User: A tryptophan on a helix stands out at this site on the target, a winged helix-turn-helix domain-containing protein from Oscillospiraceae.

Target: YLPDLLTFGAVTLNRSTYQLLYQGRDQALSGKEFQLLEMMMQAPGSIIPTERFITHLWGWDTNVDTSVVWVHISNLRKKIAALGAPLEIRFVRNAGYVLEDKA

Starting nanobody (VHH), numbered sequentially rather than by an antibody scheme: QVQLQESGGGLVQAGGSLRLSCAASGTISSINIGGWYRQAPGKEREFVAAINSRGSTHYADSVKGRFTISRDNAKNTVYLQMNSLKPEDTAVYYCAVLAYDLDLGDDYDYWGQGTQVTVSS

What evidence is there on swaps in this binder?

Model: All structures and outcomes here are computed predictions, with no assay behind them. Each design is compared with the running best, initially the starting sequence.

User: Binder Asp107, in CDR3, lies against the target's Phe91 and forms a salt bridge with its Arg93. Does D107M make a better binder?

Model: No, a far worse one is predicted, and it cannot be placed reliably on the target. Losing the negative charge near that arginine is a plausible cause.

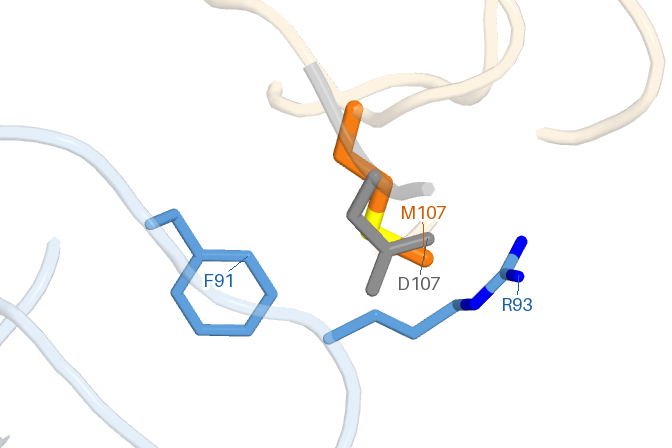
D107M near target Phe91 and Arg93, with the old side chain gray, the new one orange and target residues blue. The close-ups each come from a single predicted structure, whose polar contacts are dashed; the text goes by what most predictions agree on, which may be fewer bonds.

User: Ile33, in CDR1, rests on the target's Thr66, Ser67 and Trp70. Would one expect I33D to bind less well than the running best?

Model: No, better binding is expected, and the swap is kept. Asp33 touches only Trp70, while binder Ser30 gains hydrogen bonds to target Arg93 and binder Asn32 meets target Phe91. Some contacts go, including binder Glu44's salt bridge to target Lys78. A short polar side chain may let CDR1 settle closer.

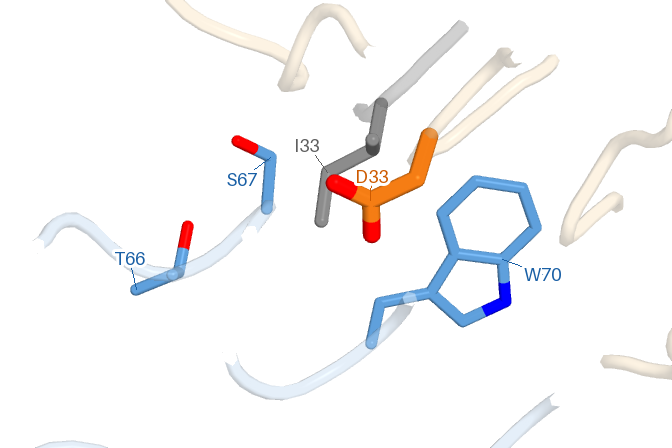
I33D beside target Thr66, Ser67 and Trp70.

User: Asn52, in CDR2, hydrogen-bonds to target Thr66 and touches Ser67. With N52G as the only difference, would binding stay the same?

Model: No, it is predicted to decrease. Glycine only grazes the target's Asp65 and Ser67, and binder Asp33 ends up near the like-charged Asp65. The missing hydrogen bond and that repulsion could both contribute.

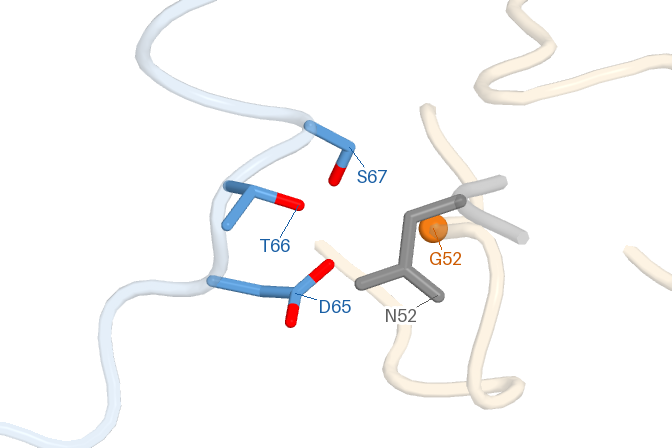
N52G with target Asp65, Thr66 and Ser67.

User: Asp33 leans on target Trp70. Would the binder do better or worse after D33Y?

Model: Much worse, by prediction. Tyrosine touches the target's Thr66, Ser67 and Trp70 and hydrogen-bonds to Thr66, but binder Asn52 loses its hold on Thr66 and Ser67, and binder Ser30 loses a backbone hydrogen bond with target Arg93. The ring seems to gain contacts at its neighbors' expense.

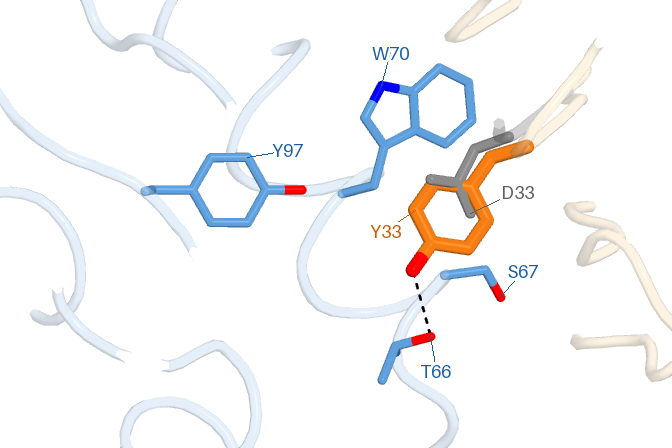
D33Y among target Thr66, Ser67, Trp70 and Tyr97.

User: Ala96, at the base of CDR3, also meets target Trp70. Would A96V be a gain or a loss?

Model: A predicted gain, so it joins I33D in the running best. Valine still contacts Trp70, and binder framework Tyr37 gains hydrogen bonds to target Asn75 and the backbone of Val71. The extra methyl groups probably fill space against the indole ring and help seat the framework.

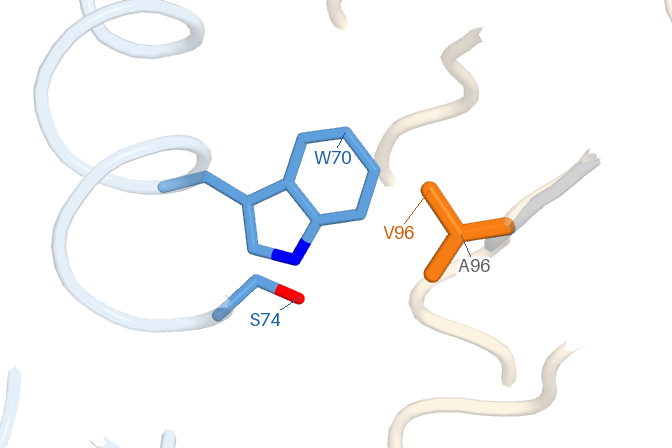
A96V next to target Trp70 and Ser74.

User: Asn52 still bonds to target Thr66 and touches Ser67. Does N52Y weaken or strengthen the association?

Model: It weakens it greatly in the prediction, leaving no dependable binding arrangement. Since glycine also fares worse, the position may need a compact hydrogen-bonding side chain.

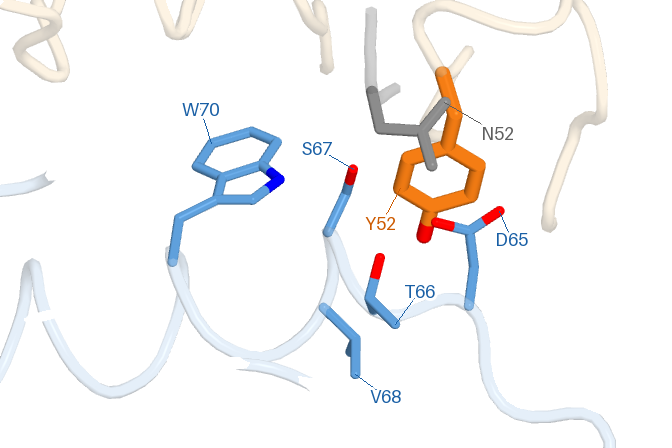
N52Y with target Asp65, Thr66, Ser67, Val68 and Trp70.

User: With Val96 in place, Asp33 contacts target Trp70. Does D33I improve the binder?

Model: No, it is predicted to be far worse. Isoleucine again covers the target's Thr66, Ser67 and Trp70, and the Glu44 salt bridge to target Lys78 returns, but binder Ser30 and Asn32 let go of target Arg93 and Phe91. Aspartate now outdoes isoleucine in two backgrounds, suggesting that hydrophobic bulk suits this polar spot poorly.

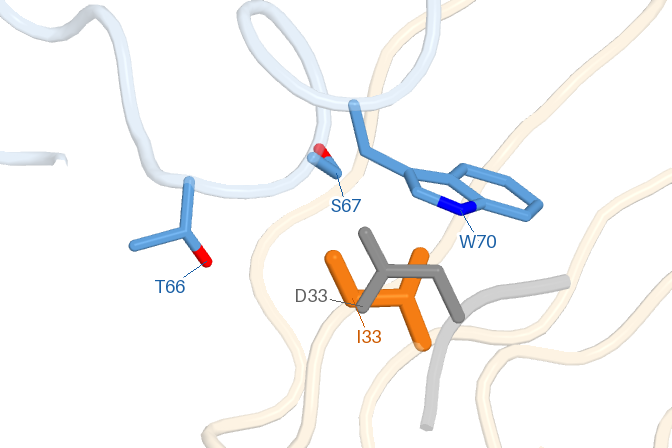
D33I beside target Thr66, Ser67 and Trp70.

User: Ala50, in CDR2, sits against target Trp70. Is the A50Y variant expected to bind less well than the running best?

Model: Yes, much weaker binding is predicted. Tyrosine lies on the target's Ser67, Val68 and Val71 instead, and the binder shifts, losing the CDR1 contacts with target Arg93 and Phe91. There is probably too little room for a ring.

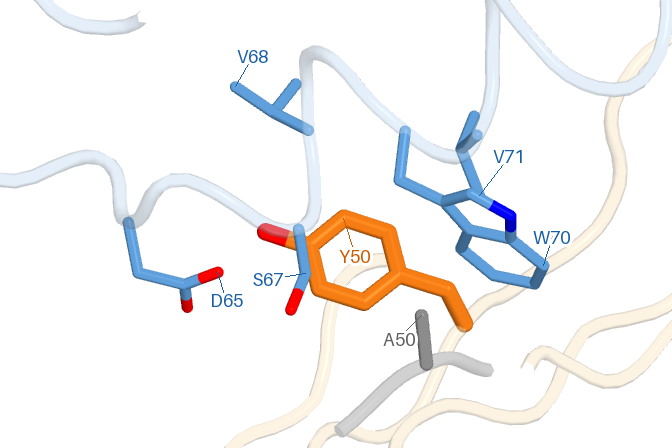
A50Y among target Asp65, Ser67, Val68, Trp70 and Val71.

User: Asp107 contacts target Phe91 and pairs with Arg93. If D107E were the only change, would binding hold steady?

Model: No, it is predicted to increase, and Glu107 is carried forward. It only brushes Arg93, and the binder moves: Ser30 and Asn32 release the target's Arg93 and Phe91, while Asp33, Tyr37 and Glu44 pick up the target's Ser67, Val71 and Ala28, respectively. The contacts don't clearly explain the gain. Unlike methionine, glutamate keeps the charge, which may matter even without this salt bridge.

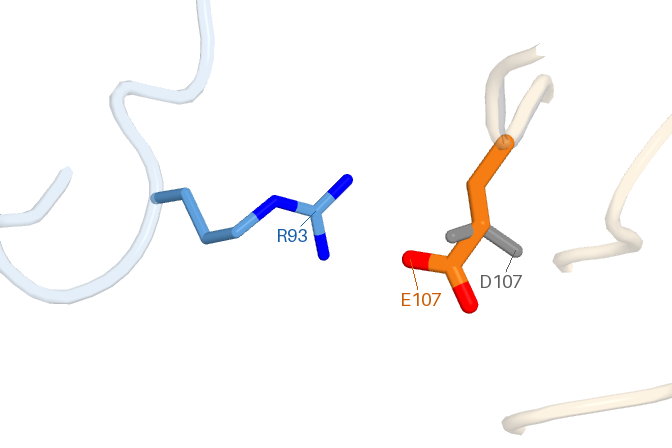
D107E near target Arg93, with the old binder laid onto the new pose.

User: Gly34, in CDR1, only skims target Trp70. Is binding better or worse after G34D?

Model: Far worse, according to the prediction, with no convincing placement. A charged side chain would probably be crowded and partly buried beside the indole.

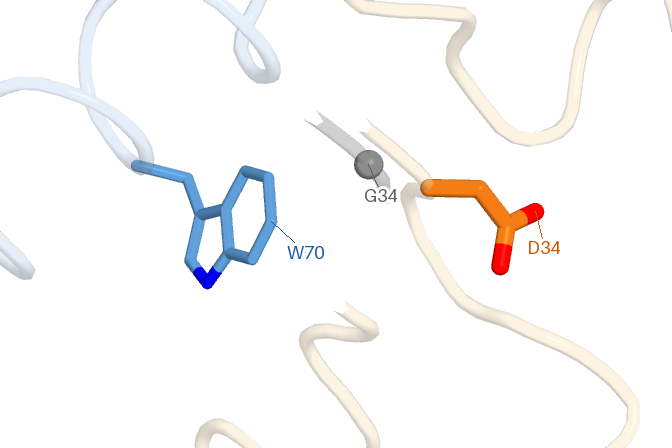
G34D next to target Trp70.

User: His58, in CDR2, now rests on target Val68. Is H58M a gain or a loss?

Model: A large predicted loss, and the complex becomes uncertain. Methionine ought to suit a valine partner, so that contact alone doesn't explain it. Histidine's flat shape or polarity may matter.

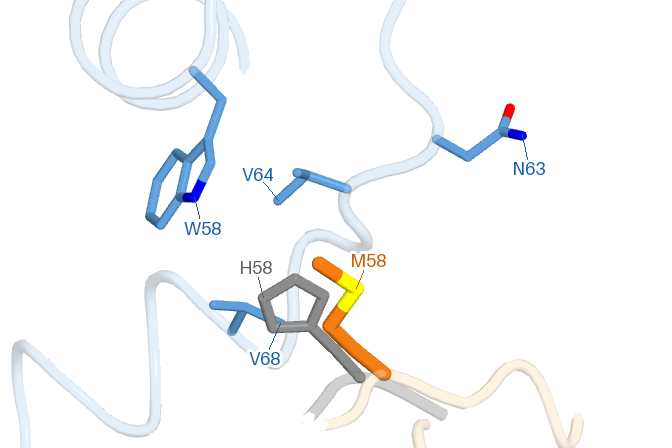
H58M with target Trp58, Asn63, Val64 and Val68.

User: Since the shift, Asn52 touches and hydrogen-bonds to target Asp65. Does N52H strengthen or weaken the association?

Model: It is predicted to weaken it sharply, with no trustworthy pose. Histidine can form hydrogen bonds too, so asparagine's size and geometry seem important.

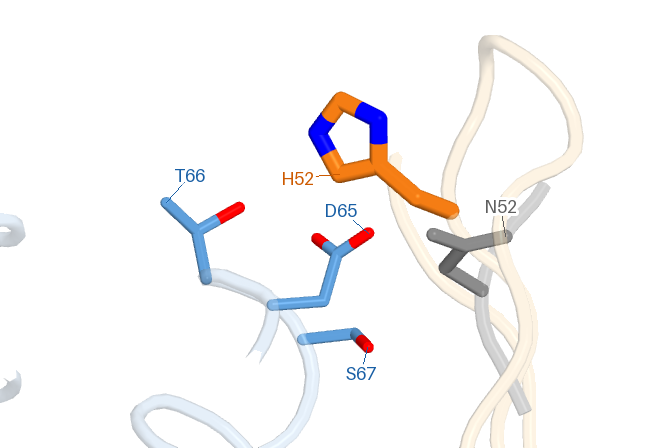
N52H near target Asp65, Thr66 and Ser67.

User: Asp109, in CDR3, touches and hydrogen-bonds to the target's Trp70 and Ser74, and forms a salt bridge with its Arg77. Does D109S give a better binder?

Model: No, the prediction is far worse and settles on no clear arrangement. Shorter and uncharged, serine probably cannot link those three helix residues as a carboxylate does.

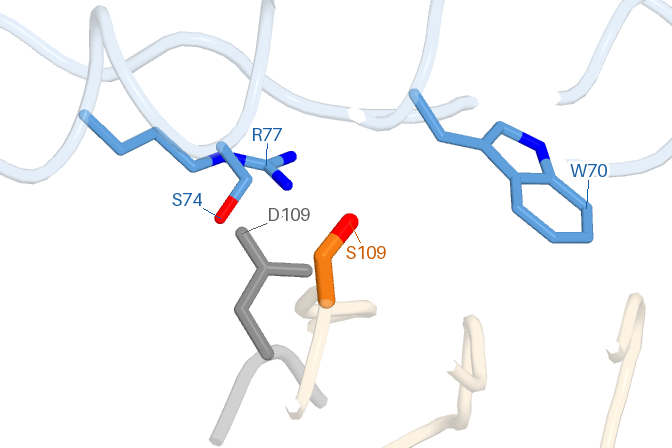
D109S facing target Trp70, Ser74 and Arg77.

User: Val97, in CDR3, has only glancing contact with target Trp70. Would one expect V97I to bind less well?

Model: No, comparable binding is expected, and the running best keeps valine. Isoleucine is just as marginal to Trp70, so its extra carbon probably adds little. Binder His58 gains target Val64, while binder Glu44 leaves target Ala28.

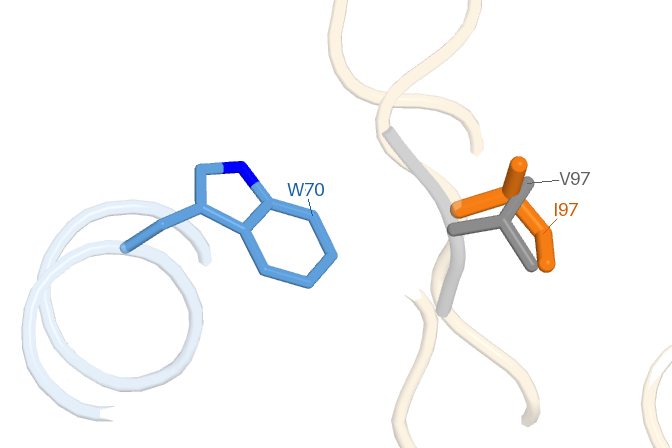
V97I near target Trp70.

User: Val96 presses on target Trp70. Would binding stay the same with V96A alone?

Model: No, it is predicted to fall steeply, with no reliable pose. Valine outdoes alanine both before and after the shift, supporting the idea that it fills space against the tryptophan.

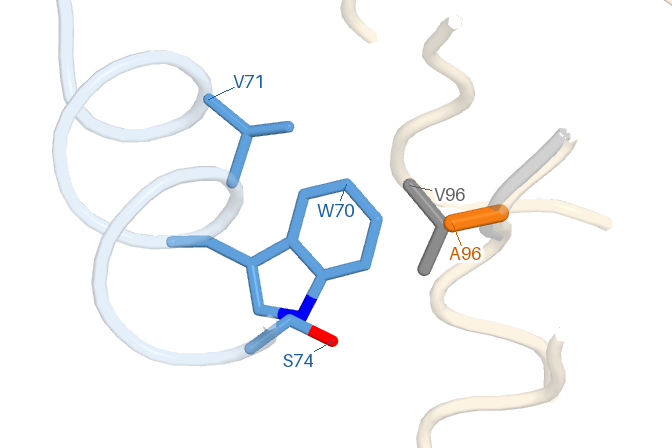
V96A with target Trp70, Val71 and Ser74, the variant laid onto the earlier design's pose.

User: Asp106, in CDR3, now makes the salt bridge to target Arg93. Would D106R bind better or worse?

Model: Much worse, the prediction suggests. The binder moves, and Arg106 pairs with the target's Glu88 and Glu100 but sits near its like-charged Arg90. Binder Asp33, Tyr37 and Glu44 lose their contacts with the target's Ser67, Val71 and Ala28. The new salt bridges apparently cannot repay the displacement.

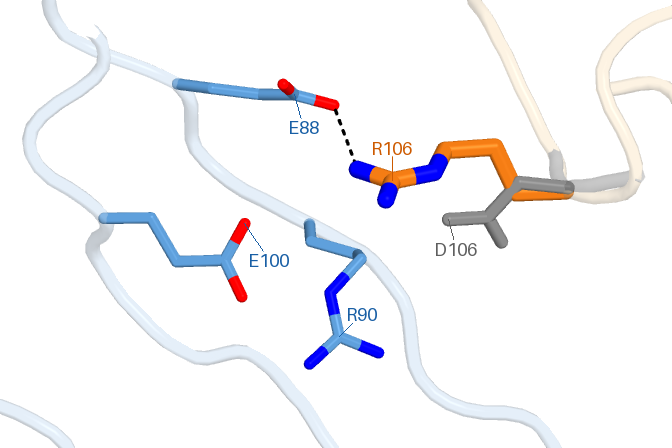
D106R among target Glu88, Arg90 and Glu100, with the old binder laid onto the new pose.

User: Leu98, in CDR3, lies on target Trp70. Would L98F be a gain or a loss?

Model: A predicted loss. Phenylalanine reaches the target's Phe91 as well as Trp70, but binder Asp106 loses its salt bridge to target Arg93, and binder Asp109 its hydrogen bond to target Ser74. The larger ring probably pushes these polar partners apart.

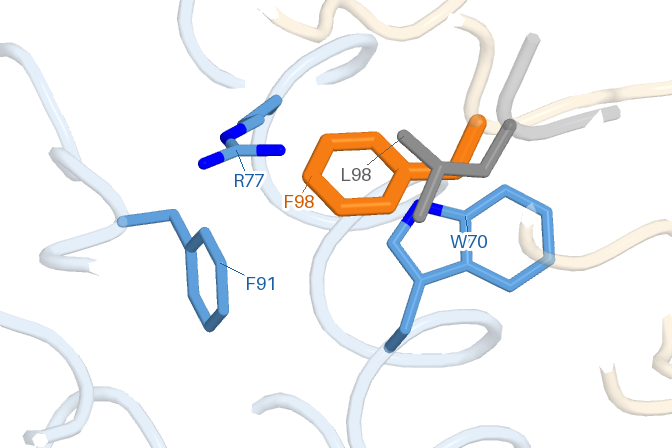
L98F among target Trp70, Arg77 and Phe91.

User: Which design comes out best overall?

Model: I33D+A96V+D107E, which has a confidently modelled interface and is predicted to bind far better than the start.

Its sequence: QVQLQESGGGLVQAGGSLRLSCAASGTISSINDGGWYRQAPGKEREFVAAINSRGSTHYADSVKGRFTISRDNAKNTVYLQMNSLKPEDTAVYYCVVLAYDLDLGDEYDYWGQGTQVTVSS

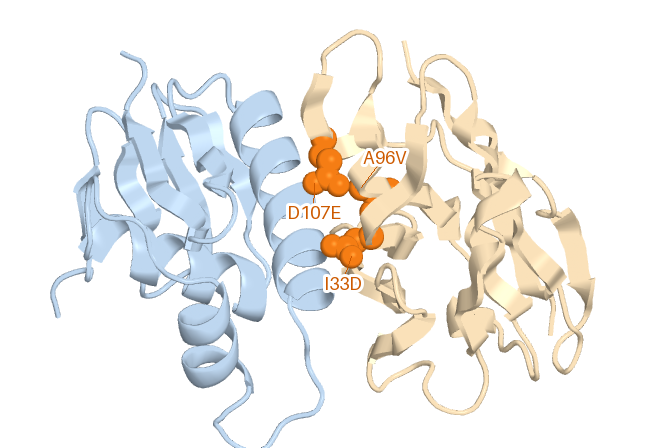
The whole final complex, with the target pale blue, the binder pale orange and side chains that differ from the start as orange spheres.

User: What does this target want from a binder?

Model: The predictions favor a close fit around target Trp70, with medium aliphatic side chains at binder Val96 and Leu98, a short acidic one at Asp33, and small residues at Gly34 and Ala50. They favor negative charge in CDR3: Asp109 for the target's Trp70, Ser74 and Arg77, Asp106 for its Arg93, and glutamate at 107. In CDR2, they prefer Asn52 by target Asp65 and His58 on target Val68.

Binder framework residues Tyr37, Arg45, Phe47 and Trp111 cover the target helix from Val71 to Lys78, though no swap tests them. Binder position 97 accepts valine or isoleucine.

The predictions disfavor aromatic rings at binder positions 33, 50, 52 and 98, isoleucine at 33, aspartate at 34, methionine at 58, shrinking 52 or 96, and removing or reversing the charges at 106, 107 and 109. Extra contacts from one side chain often come with a worse prediction when its neighbors lose theirs.